Engineer: The target is an archaeal ATPase fused to a C-terminal DUF234 domain, from Eubacteriales, possibly just one domain of that protein.

Target sequence: MGQIFEDICMQYLWKLLLTGKSPVDFVDLGRWWGNDPTTRSQTEIDIMGEQDKKTALFGECKWKNDLVDIDVLETLTHRSKLFHYEKVHLFLFSKTGFTQSCIENSKKLGNISLVTYADIVKELETN

Starting binder sequence: SEEERIEAARRLLYFIIGRRAEQSRERARQNPGAGFEVVPMPIEIIEGNEDQLPALAERLGAIFEREEEEEQ

This is the structural model for those sequences.
């Protein structure tokens, strides 16, 4: 289900882009993998979309019953800093939702979108 | 006509997105151990929202032209 959920999240992002609702006008979208020099280990980014050399988005998809907590946001933030974009927007996708801590910190940062599967379904059904 | 405008926008979007996907693959080949798998826009999203294609093509076209100018 995880790969299927990632594909659904990417459909959602394409829909946002096409309908003018995306915070980043990305021109490609996909999956990234590579080495993290700070941990010297292989890592992955579920979703990466680049607008240009200065602006990009990054996404993490969690298909599980537990609420997504701030540790997931912190990990995605770290991975986004492996790239040197000037402006970054982060997406967290969750099956069920997010903890209050995750929500509050995301609001403070201002460049974070927290999206549930229900939000995705609602958007994909809107025409 | 509106159909002609939509078709022109579709062609421009395929060109822009295809060029950026090729650039991404070239970057991946230059960094062994790293890679990027492109996930294209699903046809189902396009077919439901064809009237939005001209506006999208204008936005992405402006970005593409700006990037080309900065490379000169």
């Amino acid at each position: 289900m995880g790969q299927i959920f990632e594909d659904i999240c990417m459909q959602y992002l394409w829909k946002l882009l096409l309908t003018g609702k995306s915070p980043v006008d990305f021109v490609d979208l996909g999956r990234w993998w590579g080495n993290d020099p700070t941990t010297r280990s292989q890592t992955e980014i579920d979703i990466m979309g680049e607008q240009d050399k200065k602006t990009a988005l990054f996404g993490e998809c969690k298909w599980k019953n537990d609420l997504v907590d701030i540790d997931v946001l912190e990990t995605l933030t770290h991975r986004s800093k492996l790239f040197h974009y000037e402006k970054v927007h982060l997406f967290l996708f969750s099956k069920t939702g997010f903890t209050q801590s995750c929500i509050e910190n995301s609001k403070k940062l201002g460049n974070i979108s927290l999206v549930t599967y229900a939000d995705i379904v609602k958007e994909l059904e809107t025409n | 006509s509106e159909e002609e405008r939509i078709e022109a926008a579709r062609r421009l979007l395929y060109f822009i997105i295809g060029r950026r996907a090729e650039q991404s693959r070239e970057r991946a080949r230059q960094n062994p151990g790293a890679g990027f798998e492109v996930v294209p826009m699903p046809i189902e999203i396009i077919e439901g929202n064809e009237d939005q294609l001209p506006a999208l093509a204008e936005r992405l076209g402006a970005i593409f032209e700006r990037e080309e100018e900065e490379e000169q």

Analyst: Every structure and outcome here comes from computational prediction, with nothing measured in an assay.

Engineer: Does R20V, in the binder's first helix, cost us anything in binding to the target?

Analyst: Yes, predicted binding drops. The arginine lies against target V27 and forms a salt bridge with target E50. Valine still meets V27 and adds target D28, but it is short and uncharged, so the bridge disappears. That likely explains the drop, and we keep the starting design.

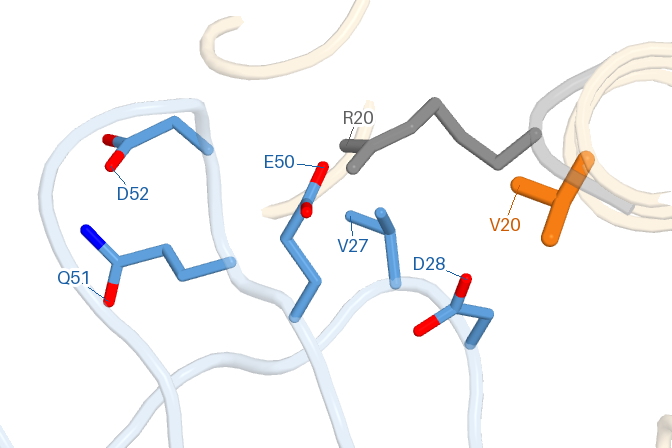
R20V beside target V27, D28, E50, Q51 and D52, with the old side chain gray, the new one orange and target residues blue. Here and below, any dashes link polar atoms that lie close in one sampled model; the text goes by what most predictions agree on, which may be fewer bonds.

Engineer: Up, down, or flat: binding after L53M and L56M together, in the second helix?

Analyst: Down, in the prediction. Binder M56 keeps the leucine's contacts with target L17 and L18, while M53 only grazes L18. Flexible methionines may fit this hydrophobic patch less snugly, but I can't separate the two mutations. Neither is kept.

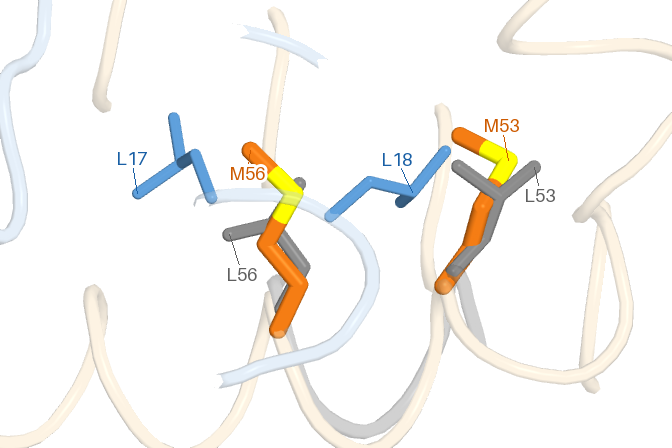
L53M and L56M with target L17 and L18.

Engineer: Can you tell me how binding shifts, if at all, with L56V alone?

Analyst: It isn't predicted to shift. Valine still reaches target L17 and L18. Elsewhere, binder L53 loses target L18 and binder I63 gains target D25. A smaller hydrophobic residue seems adequate here, but with no advantage, the leucine stays.

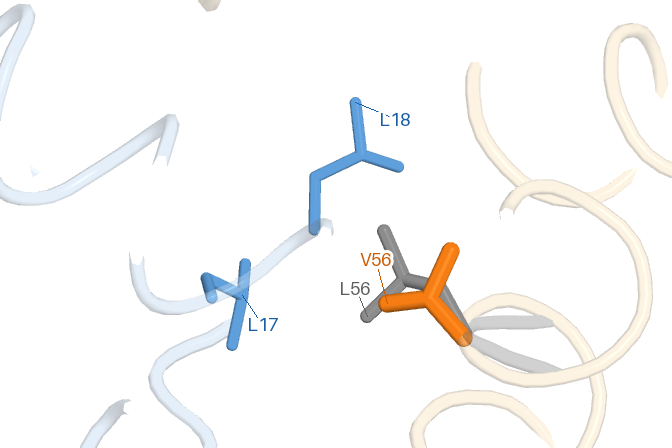
L56V with target L17 and L18.

Engineer: Would F36M, in the binder's strand, make it better?

Analyst: Probably not; the prediction looks unchanged. Phenylalanine covers target L29 through W32, plus M48. Methionine retains L29, G30 and M48 but gives up R31 and W32. The aromatic ring appears dispensable, though we keep it for now.

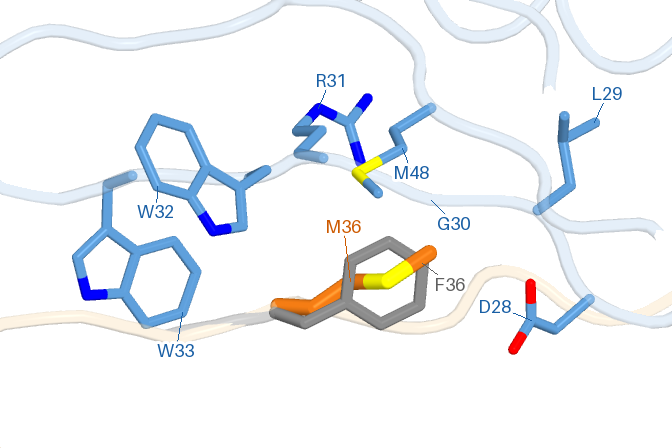
F36M with target D28 through W33 and M48.

Engineer: Does I17K, in the first helix, cost us any binding?

Analyst: No cost; predicted binding holds. Isoleucine rests against target W14, whereas lysine forms a salt bridge with target D28 instead. The new charge pair may offset the lost hydrophobic contact. We don't carry it forward.

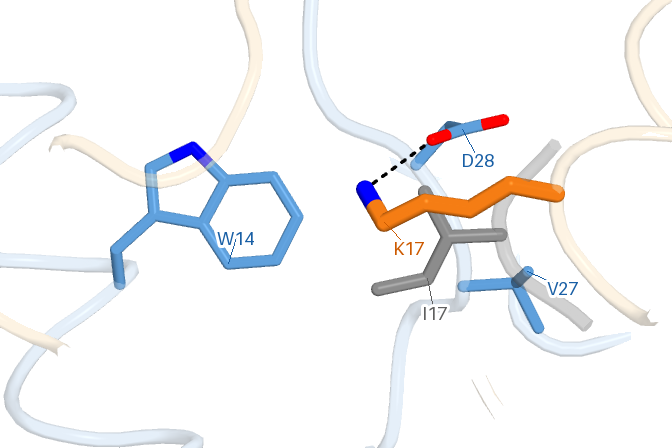
I17K with target W14, V27 and D28.

Engineer: Up, down, or flat after R59A, in the second helix?

Analyst: Sharply down, as predicted binding goes. The arginine hydrogen-bonds to the backbone of target L17 and forms a salt bridge with target D25. Alanine makes no lasting contact, and binder L53 also loses target L18. The arginine looks like an anchor, using its reach and charge to hold two polar partners. It stays.

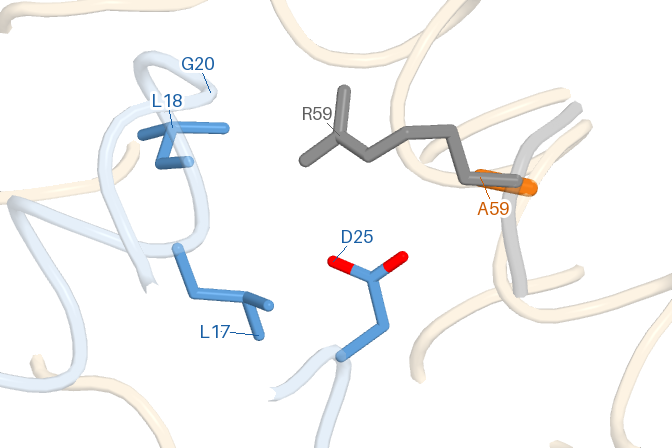
R59A with target L17, L18, G20 and D25.

Engineer: How does binding shift with P42I in the loop and I45Y in the second helix?

Analyst: The predicted shift is downward. Proline sits against target Q11 and W14, but its replacement only brushes W14. At binder position 45, tyrosine trades target K15 for W14 and L18. The bulkier pair may seat poorly against the target's helix, though either mutation could be responsible. Both are dropped.

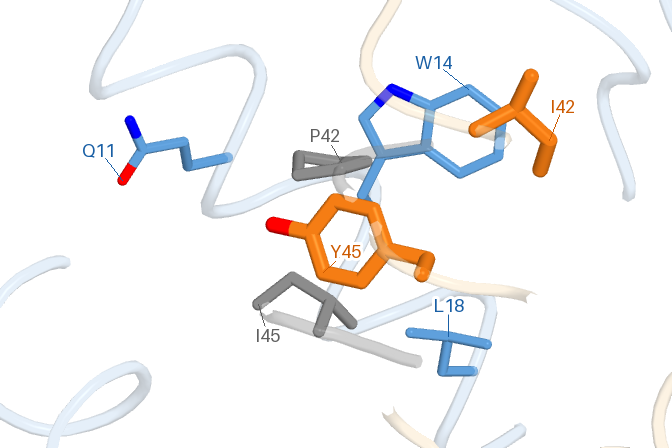
P42I and I45Y with target Q11, W14 and L18, the old binder laid onto the new pose.

Engineer: Would R59N make the binder better?

Analyst: Probably not; the prediction looks worse. Like alanine, asparagine loses both the bond to target L17's backbone and the bridge to target D25, though the decline is less severe. Polarity alone apparently can't substitute for a long, positively charged side chain. We keep arginine.

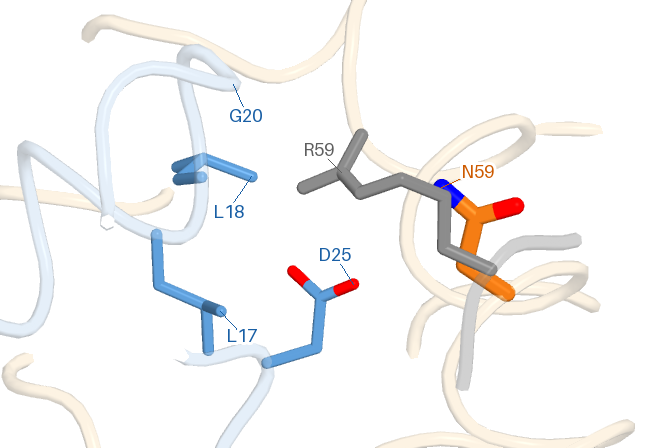
R59N with target L17, L18, G20 and D25.

Engineer: Does P42N cost us anything?

Analyst: No, modelled binding holds. Binder residue 42 loses target W14 but stays against target Q11 and gains a backbone hydrogen bond with it, as does binder P40. Those bonds may compensate for the lost packing. Proline seems replaceable, but this trial gives no reason to replace it.

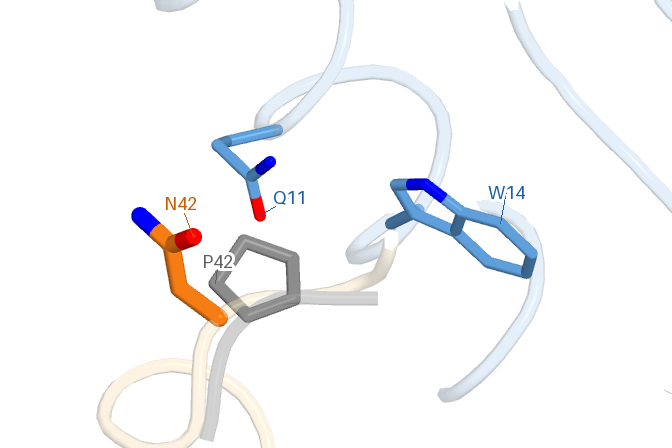
P42N with target Q11 and W14.

Engineer: Up, down, or flat with R27E in the first helix and Q52G in the second?

Analyst: Down, by the prediction. Binder residue 27 exchanges a faint contact with target E50 for a salt bridge to target K53. Meanwhile, glutamine's contacts with target L18 and T19 shrink to a glancing touch of L18. Glycine removes packing and tends to destabilize helices, which could outweigh the bridge, but the charge reversal might also hurt. Neither is kept.

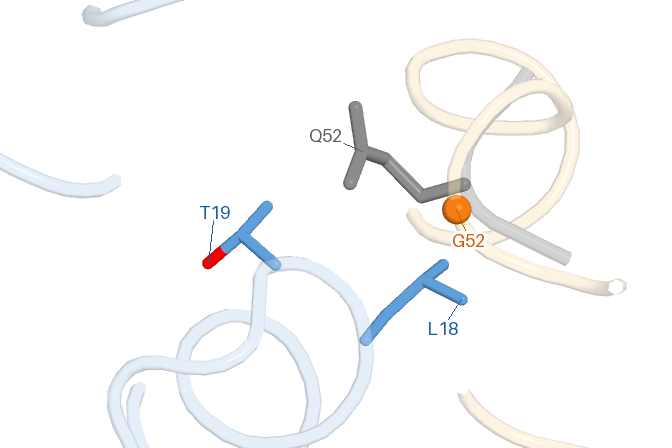
Q52G with target L18 and T19.

Engineer: How does binding shift, if at all, with E37D in the strand?

Analyst: No shift is predicted. The shorter aspartate loses the salt bridge and side-chain packing with target R31, but keeps the backbone hydrogen bond to R31 and the contact with target W33. That suggests strand pairing matters more here than the bridge. Glutamate stays.

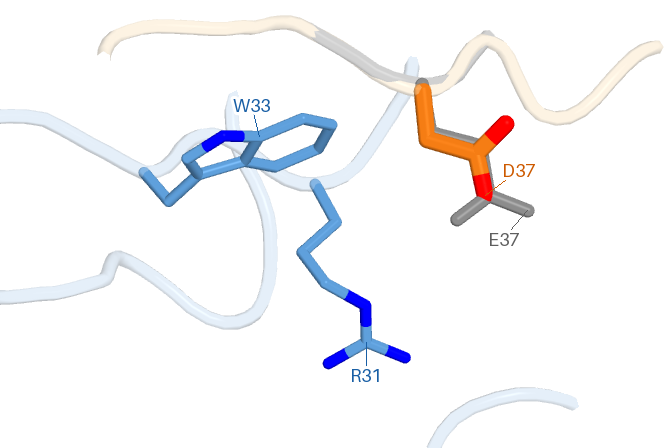
E37D with target R31 and W33.

Engineer: Would N49S, in the second helix, make the binder better?

Analyst: Probably not; predicted binding is weaker. Asparagine touches both target K15 and L18, while serine reaches only L18. Even a polar residue can contribute through packing, and serine may be too short to span this spot. The starting design remains the best design so far.

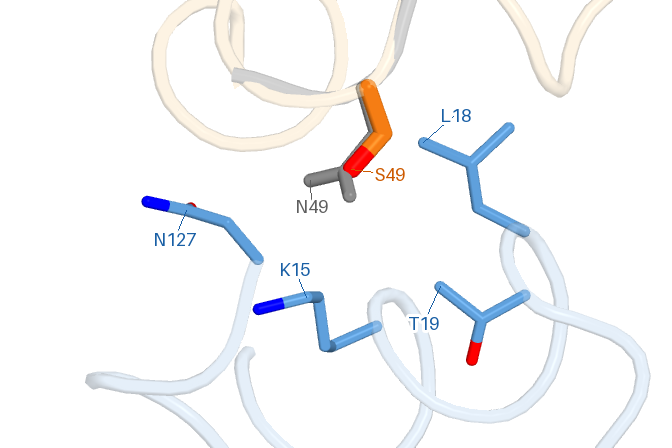
N49S with target K15, L18, T19 and N127.

Engineer: Does I17L cost us any binding?

Analyst: No, predicted binding improves. Leucine keeps the contact with target W14 and adds target V27. New hydrogen bonds also join binder S24 to target D28, and the binder P40 backbone to W14. Leucine branches farther from the backbone than isoleucine, which may let it span both hydrophobic residues, whereas lysine merely traded one interaction for another. This becomes the best design so far.

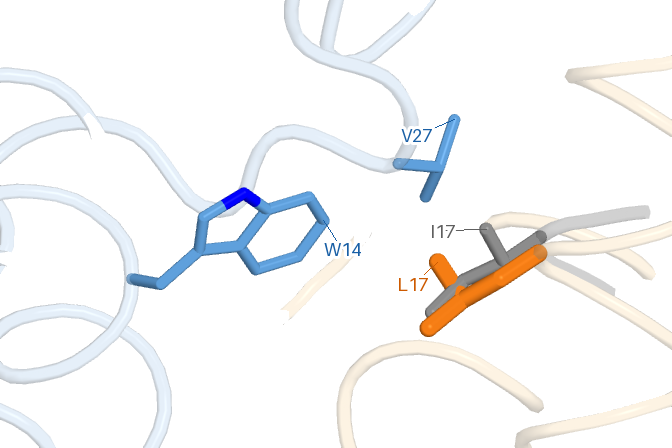
I17L with target W14 and V27.

Engineer: Up, down, or flat when we add F36L in the strand and M41I in the loop?

Analyst: Up, in the prediction. Leucine covers less than phenylalanine, retaining target G30, R31 and W32, and isoleucine meets target W14 as methionine did. Binder A34 gains target W32, but the recent S24 and P40 hydrogen bonds vanish, along with binder E37's contact with target W33. These contacts don't explain the gain, and neither mutation can be credited alone. Both join I17L in the best design so far.

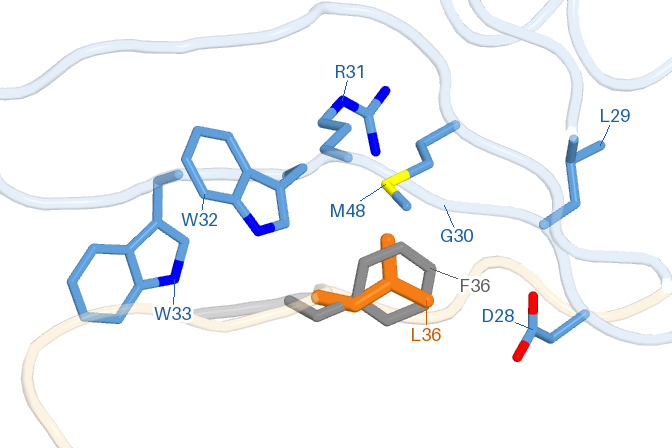
F36L with target D28 through W33 and M48.

Engineer: How does binding shift with A34Q, in the same strand?

Analyst: It stays level in the prediction. Glutamine lies against target W32 just as alanine does, and its extra length finds no new partner. We keep alanine.

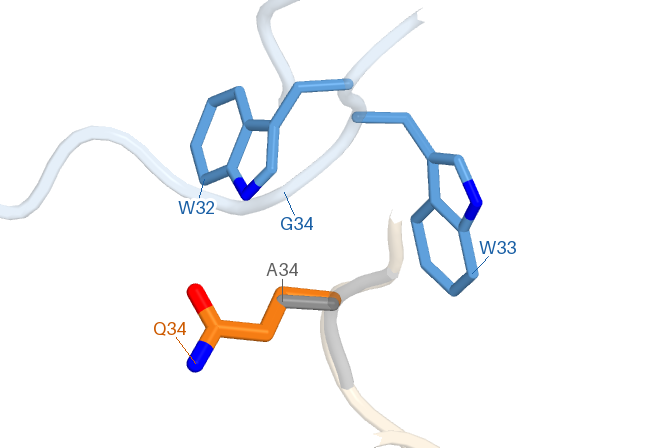
A34Q with target W32, W33 and G34.

Engineer: Would A34Y make the binder better?

Analyst: Probably not; predicted binding is about the same. Tyrosine also contacts target W32. Elsewhere, binder R20 and S24 gain interactions, while binder L36, L53 and L60 each lose one. With small, polar and aromatic residues faring alike, position 34 seems permissive. Alanine stays.

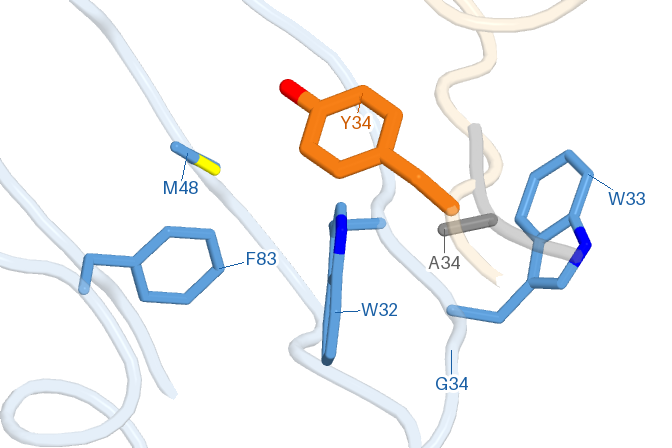
A34Y with target W32, W33, G34, M48 and F83.

Engineer: Does R20M cost us anything?

Analyst: Yes, predicted binding falls. In the best design so far, this arginine bridges to both target D28 and E50. Methionine keeps only the contact with target V27. Binder A21 and S24 gain contacts, but binder L17, L36 and V39 lose some. Since valine and the longer methionine both fall short, charge is probably what matters, and arginine stays.

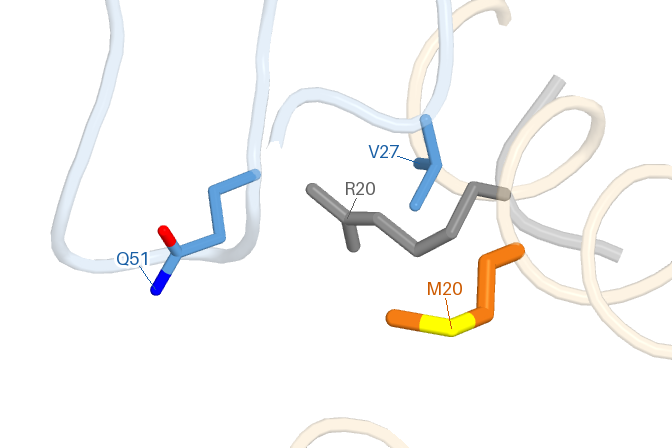
R20M with target V27 and Q51, the old binder laid onto the new pose.

Engineer: Up, down, or flat after S24R, in the first helix?

Analyst: Up, according to the prediction. Serine has no consistent target contact at this stage, while arginine lies against target D28 and forms a salt bridge with it. Binder R20 also gains packing with D28 and hydrogen bonds to the backbones of target E50 and Q51. Another long, positive side chain seems to suit this acidic patch. S24R joins the best design so far.

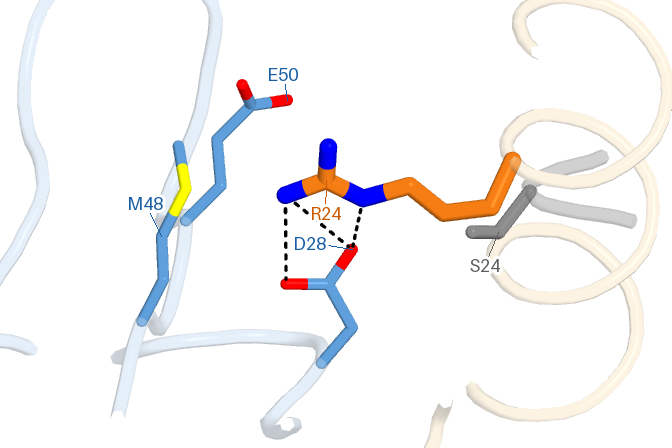
S24R with target D28, M48 and E50.

Engineer: How does binding shift with V38P, in the strand?

Analyst: It shifts downward in the prediction. Both residues only skim target L29 and G30, but binder E37 loses its bridge to target R31, and binder R20 its bond to the backbone of target E50. E37D gave up that bridge without a penalty, so I suspect a wider effect: proline's constrained backbone may distort the strand between its pairing residues. Valine stays.

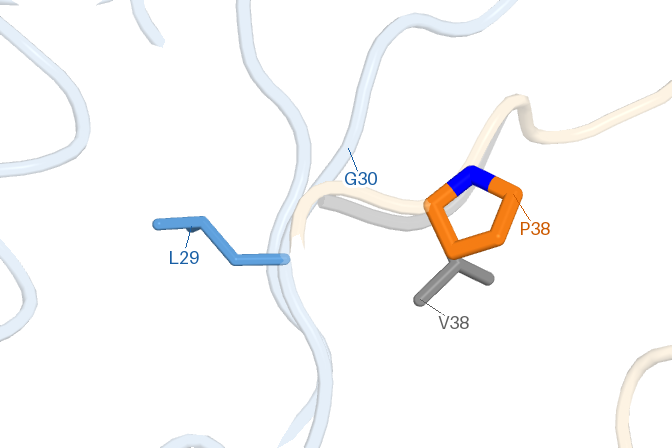
V38P with target L29 and G30.

Engineer: Which design comes out best overall?

Analyst: The one carrying I17L, S24R, F36L and M41I. It is predicted to bind far better than the start, with a confidently modelled interface.

Final binder sequence: SEEERIEAARRLLYFILGRRAEQRRERARQNPGAGLEVVPIPIEIIEGNEDQLPALAERLGAIFEREEEEEQ

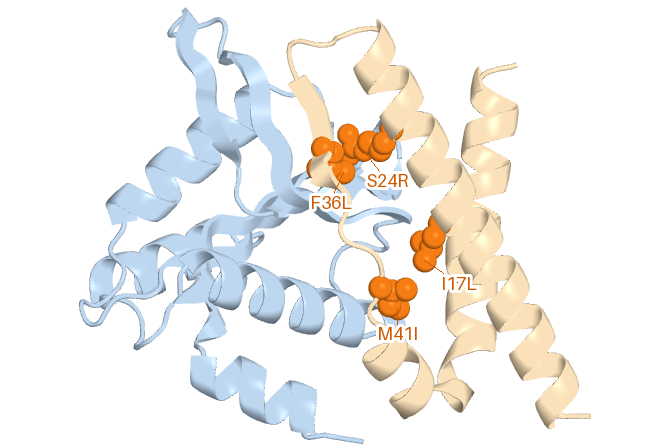
The final complex, with the target pale blue, the binder pale orange and side chains that differ from the start as orange spheres.

Engineer: What does this target want from a binder?

Analyst: The predictions favor long, positive side chains facing its acidic residues: binder R59 at target D25 and the L17 backbone, binder R20 at target D28 and E50, and binder R24 at D28.

They also favor hydrophobic cover. Binder L17 spans target W14 and V27, binder I41 and P42 meet W14, and binder L53 and L56 lie against target L18, with valine tolerated at 56. Binder I45, N49 and Q52 extend that cover along the target's helix, and position 49 seems to need more reach than serine offers.

Along the strand, the favored design pairs the backbones of binder G35, E37 and V39 with target W33, R31 and L29. Binder position 36 accepts several hydrophobic side chains, and position 34 is permissive.

The predictions argue against neutral replacements for binder R20 or R59, and against proline at 38. They also disfavor L53M with L56M, P42I with I45Y, and R27E with Q52G, though the responsible mutation in each pair remains unresolved.